User: What chemical problem does this site on the Glaciimonas HPt (histidine-containing phosphotransfer) domain-containing protein pose for a 66-residue minibinder?

Target: MNQANSYIYIDPLVLFNATGGDIESFRSLSHTFLEIAPPMFERLKTAILVGDAKLIGREIHSFRGTTALVGAIQLTSSLVELEQLVQDQGVSYLAQHIGKLWLLFCLVTQEVKDSIMYFQGDLG

Starting binder: NSDDENEEERREIMAQIDGAKAIIAALREMLEEAGDDEERSKELRRKIRLFKRALKILKDRLAELQ

Predicted starting complex, target first:
């Protein structure tokens, strides 16, 4: 019963393997992502809207590492592209990317929630 | 082992290590904010320990890609 193939926006095996295959640790770390990642997104969004290049760089670095840990390849790639855009063209035009990032983040968040439900299978 | 494949995997693991570190830092901030809430502090310390173990596993895997 491998659910990894039913996920589009995350790869739960990334975090699961980082726990050494411990289901309880996986669930606890996944819940921690759901607690910590939304404030990270909001700080990045705020930094973009303010136009603070140094703060944007810091928040991208933290957030994309966190998204990589849950195997969110699409969202992580979008954050890497955003980081490159800041370096190449500065902070102008970053705000137009917030909507796409938010949509991907919501999809990632939902799949992390789904993965926790899968590993709670003894409740069903 | 292909050098290109190992380099991509190394890069992915390095990003995951950075993520674990960022989460540990965030949990430490939350632990400071918890103050005298012993139940919350206990939970946060447990989560920090779990992420530290995950960090060690990731670092060990990175070392295996020599």
């Amino acid at each position: 019963m491998n659910q990894a193939n039913s996920y589009i926006y995350i790869d739960p095996l990334v975090l699961f393997n980082a726990t050494g295959g411990d289901i309880e640790s996986f669930r606890s770390l996944s819940h921690t992502f759901l607690e910590i990642a939304p404030p990270m997104f909001e700080r990045l969004k705020t930094a973009i809207l303010v136009g603070d290049a140094k703060l944007i760089g810091r928040e991208i670095h933290s957030f994309r590492g966190t998204t990589a840990l849950v195997g969110a390849i699409q969202l992580t790639s979008s954050l890497v592209e955003l980081e490159q855009l800041v370096q190449d063209q500065g902070v102008s035009y970053l705000a137009q990317h917030i909507g796409k990032l938010w949509l991907l983040f919501c999809l990632v968040t939902q799949e992390v929630k789904d993965s926790i439900m899968y590993f709670q299978g003894d409740l069903g | 082992n292909s050098d290109d494949e190992n380099e991509e995997e190394r890069r992915e693991i390095m990003a995951q290590i950075d993520g674990a570190k960022a989460i540990i830092a965030a949990l430490r901030e939350m632990l400071e904010e918890a103050g005298d809430d012993e139940e919350r502090s206990k939970e946060l310390r447990r989560k920090i320990r779990l992420f530290k173990r995950a960090l060690k596993i990731l670092k060990d895997r990175l070392a295996e890609l020599q």

Advisor: The site is mostly helical and mixes nonpolar side chains with serines, threonines and charged groups. The binder's two helices must cover the greasy patches without stranding polar groups away from water. The structures here are modeled, so every effect on binding is a prediction rather than a measurement. Each variant changes the incumbent, the best binder so far.

User: In the binder, A26 rests on target I36, L27 on T32 and I36, and L50 on S25 and L29. Would skipping A26K/L27Y/L50E mean missing a better binder?

Advisor: No, predicted binding declines. Y27 hydrogen-bonds to target T32 and E35, and E50 to S28, but K26 only grazes I36, and binder A22 and I23 lose their packing. The new polar bonds apparently fail to repay the poorer fit.

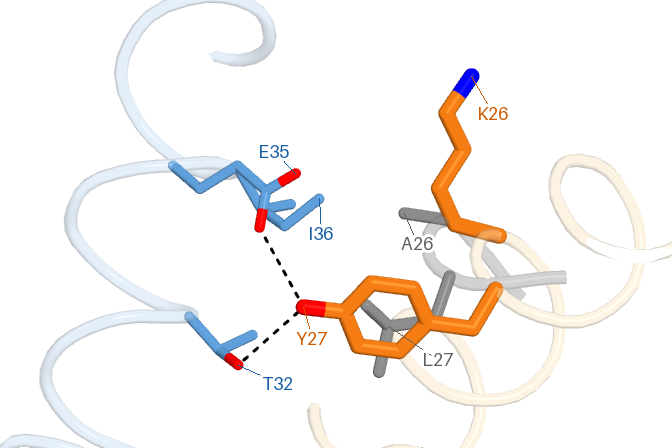
L27Y and A26K near target T32, E35 and I36, with old side chains gray, new ones orange and target residues blue. In every panel, a dashed line is a polar contact in that particular model; only those that persist from model to model count as bonds in the text.

User: Binder M30, on helix 1, lies against target E35 and I36. Would M30A raise or lower binding?

Advisor: Neither; predicted binding is about the same. A30 makes no lasting contact, while binder R61 gains packing and a hydrogen bond to the backbone of target N17. Either the methionine contributes little or that gain offsets its loss. The starting design stays.

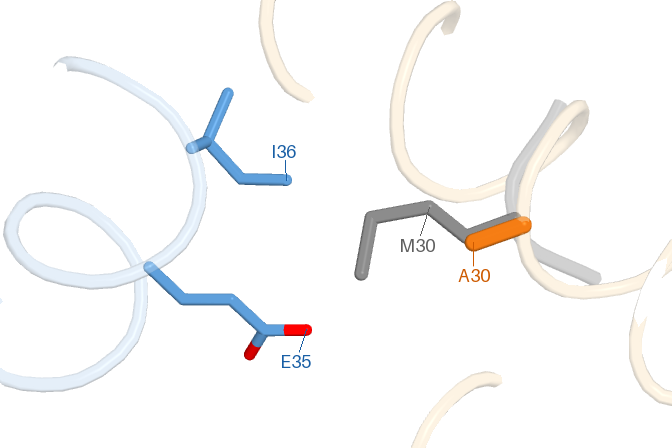
M30A beside target E35 and I36.

User: Binder Q16 touches target V14, A68 and L69; L27 touches T32 and I36; F51 touches L29, T32 and L69. Which way does affinity move with Q16F/L27P/F51I?

Advisor: Sharply downward in the prediction, with no reliable bound arrangement. Proline may disrupt helix 1, but its effect cannot be separated from the other changes.

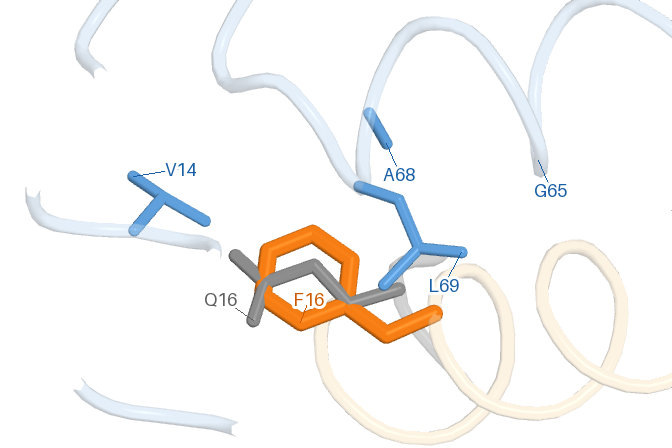
Q16F among target V14, G65, A68 and L69.

User: Q16G/F51M/A54F changes Q16 and F51 again, plus A54, which faces target A18 from helix 2. What is the direction of any effect?

Advisor: Modeled binding deteriorates greatly, and the binder's placement is uncertain. Glycine removes a side chain, methionine replaces a rigid ring, and phenylalanine may crowd target A18; any could contribute.

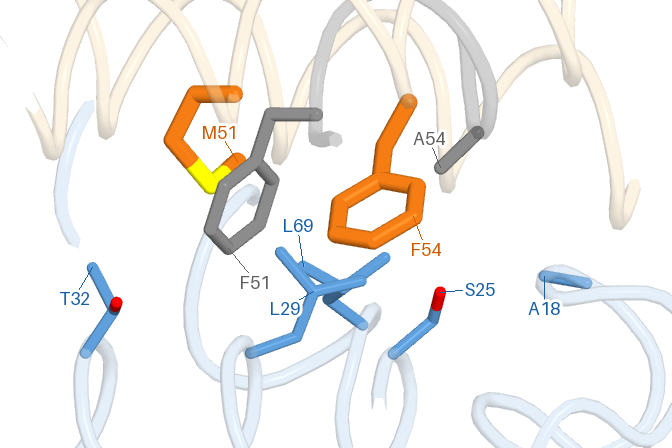
F51M and A54F near target A18, L29, T32 and L69.

User: Binder A20 grazes target L69, I23 sits on T66, and K47 forms a salt bridge with E35. Does A20R/I23R/K47N outperform the incumbent?

Advisor: No, it is predicted to underperform badly, and no dependable complex emerges. The arginines plausibly force bulk and charge into largely nonpolar surroundings.

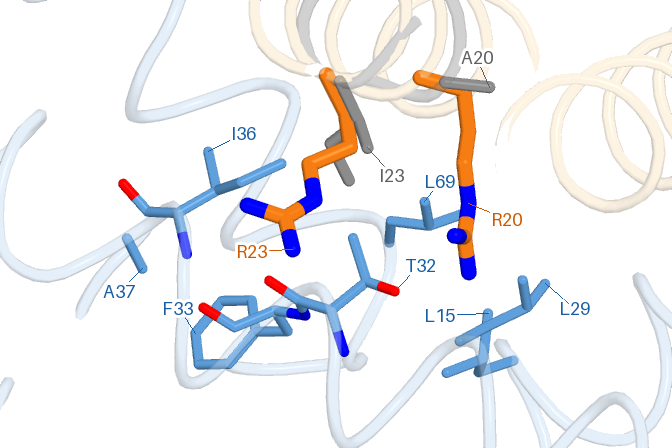
I23R and A20R laid onto the earlier design's pose, near target L29, F33, I36 and L69.

User: Binder A22, on helix 1, meets target S62. Would leaving out A22H cost me a better binder?

Advisor: No, it is expected to bind about the same, so the incumbent stands. H22 still meets S62, suggesting room for a ring but little reward for one.

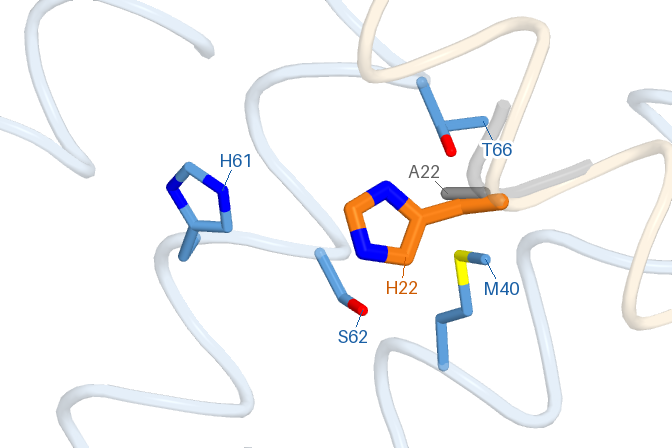
A22H near target M40, H61, S62 and T66.

User: Binder A15, also on helix 1, just brushes target G65 and A68. Should A15F raise or lower binding?

Advisor: Raise it, by prediction, and this variant becomes the incumbent. F15 packs against target R64, T76 and V80, although binder F51 loses contact with L69. The ring probably covers nonpolar surface beyond alanine's reach, including the arginine's hydrocarbon stem.

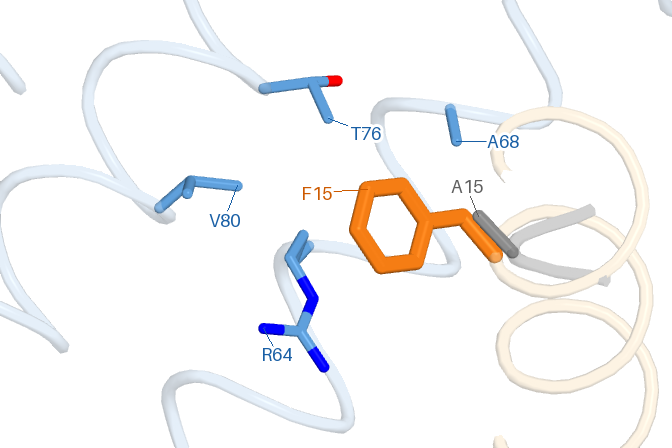
A15F with target R64, A68, T76 and V80.

User: On helix 2, L50 contacts target S25 and L29, F51 contacts L29 and T32, and L58 contacts A18. Where does affinity go with L50S/F51L/L58A?

Advisor: Computed affinity falls steeply. S50 and L51 retain only target L29, and A58 has no steady partner. Binder K47 also loses its salt bridge, and I57 its contact with target A18. Shrinking these side chains together likely hollows out the helix's binding face.

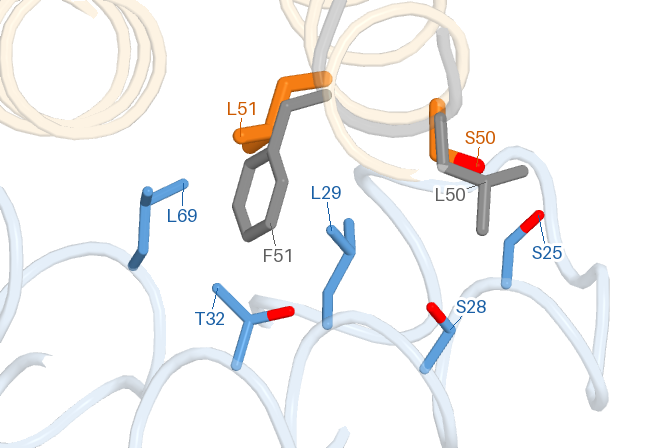
F51L and L50S near target S25, S28, L29 and T32.

User: Binder I23 now touches target I36 and T66, R46 hydrogen-bonds to S28, and L50 covers S25 and L29. How does binding shift with I23E/R46L/L50W?

Advisor: It is predicted to deteriorate severely, leaving no trustworthy geometry to inspect. A buried glutamate, a lost hydrogen bond and an oversized tryptophan are all possible causes.

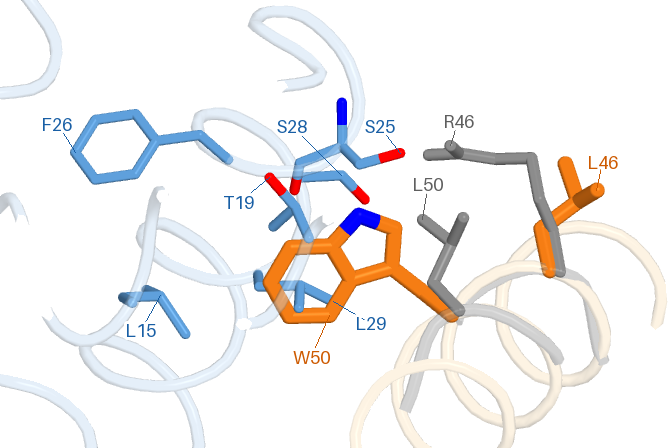
L50W and R46L laid onto the earlier design's pose, near target S25, F26, S28 and L29.

User: Binder Q16 reaches from helix 1 to target V14, A68 and L69. Does Q16N beat the incumbent?

Advisor: No, its predicted binding is far weaker, with no convincing placement. Asparagine keeps the amide but is a methylene shorter and less comfortable in helices, so reach or helix stability may matter here.

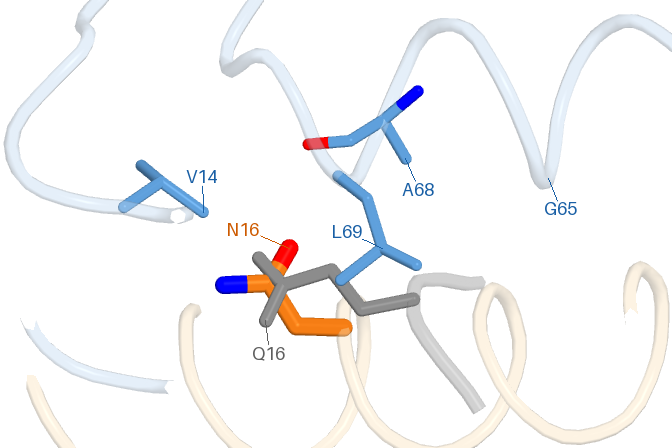
Q16N beside target V14, G65, A68 and L69.

User: Binder A22 meets target S62, F51 meets L29 and T32, and L58 meets A18. Would dropping A22M/F51M/L58A mean missing an improvement?

Advisor: No, modeled binding declines. M22 keeps target S62, but M51 loses T32 and A58 loses A18. Binder Q16 also slips off target V14, while D18 gains a hydrogen bond to H61. Thinner packing probably outweighs that bond.

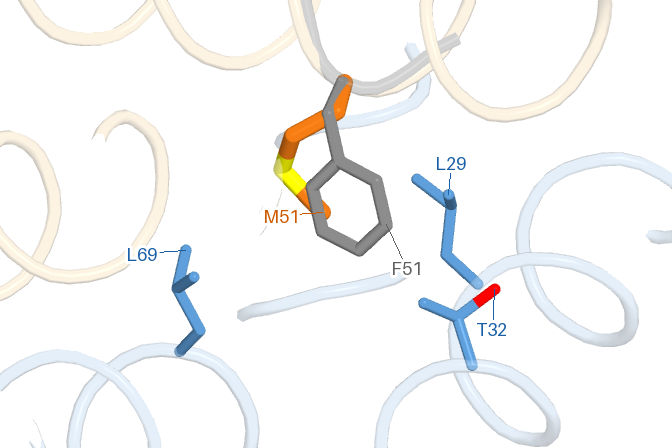
F51M near target L29, T32 and L69.

User: Binder G19, on helix 1, lightly touches target G65, T66 and L69. Would G19H strengthen or weaken binding?

Advisor: Weaken it greatly, according to the prediction, which finds no credible docked position. Glycine probably lets the helix approach the target so closely that a ring cannot fit.

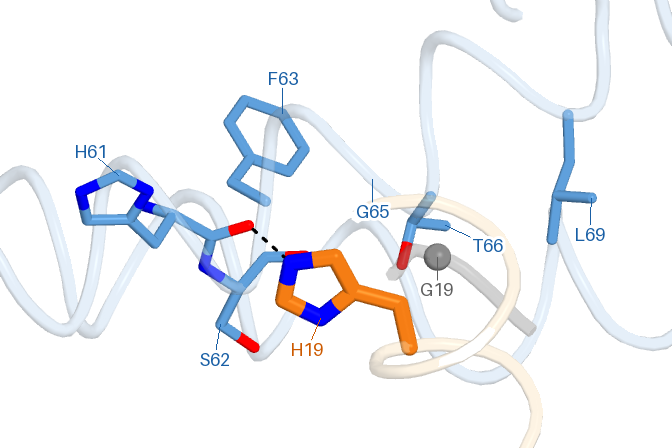
G19H among target H61, S62, G65, T66 and L69.

User: Binder F15 covers target R64, T76 and V80. Which direction does affinity take with F15T?

Advisor: Downward, as modeled. T15 packs only against target A68, supporting the idea that phenylalanine helps by reaching the farther patch.

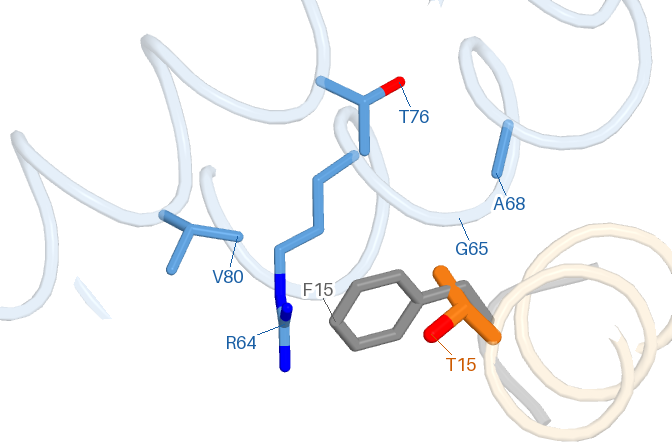
F15T with target R64, A68, T76 and V80.

User: Q16V again replaces the glutamine lying against target V14, A68 and L69. Indicate the direction of any effect.

Advisor: Strongly downward for predicted binding. V16 holds target A68 and L69 but misses V14, while binder F51 regains L69. Like asparagine, valine is shorter than glutamine and less suited to a helix, which could explain both results.

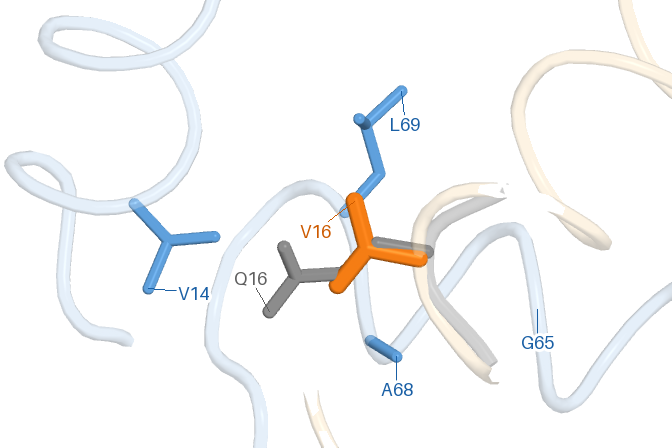
Q16V beside target V14, G65, A68 and L69.

User: Binder F15 sits on target R64, T76 and V80. On helix 2, R53 skims target S25 and R61 has no steady partner. Does F15H/R53Y/R61M outperform the incumbent?

Advisor: No, it is expected to bind less well. H15 keeps only target R64, Y53 brushes A18, and M61 stays unengaged. The smaller, more polar ring is a likely cause, though this variant does not isolate it.

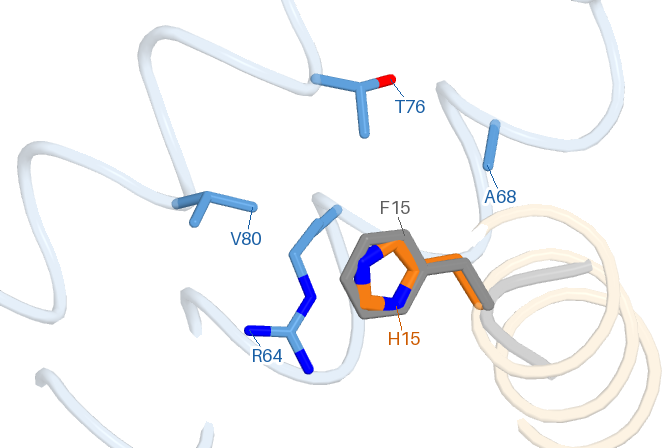
F15H near target R64, A68, T76 and V80.

User: Binder E12, on helix 1, has no stable contact, M30 leans on target E35 and I36, and K47 pairs with E35. Would omitting E12M/M30Q/K47L mean missing a better binder?

Advisor: Yes, keep it; it is predicted to bind better and becomes the incumbent. M12 packs against target T76 and L47 against S28, while Q30 only skims I36. Added nonpolar contact seems to outweigh the lost salt bridge, but no single change can take the credit.

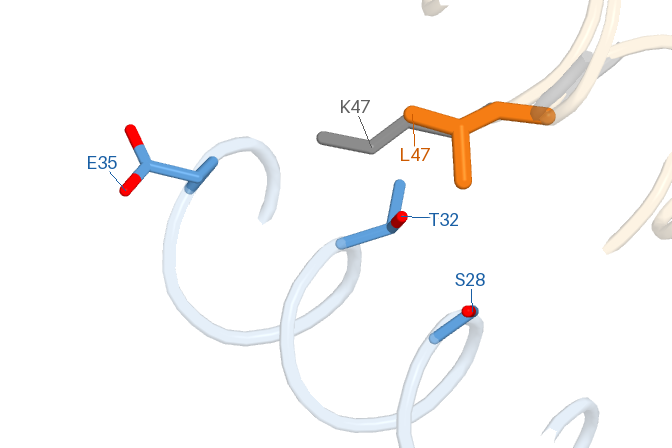
K47L near target S28, T32 and E35.

User: Which design is best overall?

Advisor: The one carrying E12M/A15F/M30Q/K47L. Its predicted binding is far better than the starting design's, and its interface is modeled with confidence.

Final binder: NSDDENEEERRMIMFQIDGAKAIIAALREQLEEAGDDEERSKELRRLIRLFKRALKILKDRLAELQ

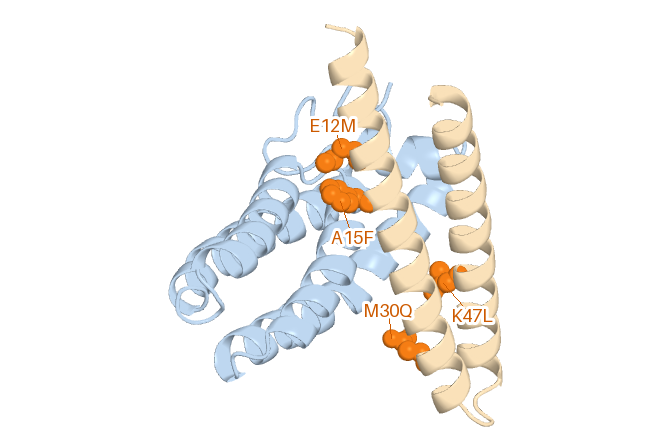
The whole final complex, with the target pale blue, the binder pale orange and side chains that differ from the start as orange spheres.

User: What does this target want from a binder?

Advisor: On helix 1, the predictions favor a large nonpolar ring at position 15 for target R64, T76 and V80, glutamine at 16 for V14, A68 and L69, and glycine at 19. Single changes support each choice. Position 22 tolerates histidine and position 30 alanine, without gain.

Evidence elsewhere comes from combined changes and is less certain. It favors nonpolar I23 and L27 against target T32, I36 and T66. On helix 2, it favors L50 and F51 around target L29, and small A54 with I57 and L58 around A18. Binder M12 and L47 appear to extend the packing, and the salt bridge to target E35 looks dispensable.

The predictions argue against shortening binder residues 15 or 16, crowding 19, putting charge or proline into the packed face, and trimming several of helix 2's nonpolar side chains at once.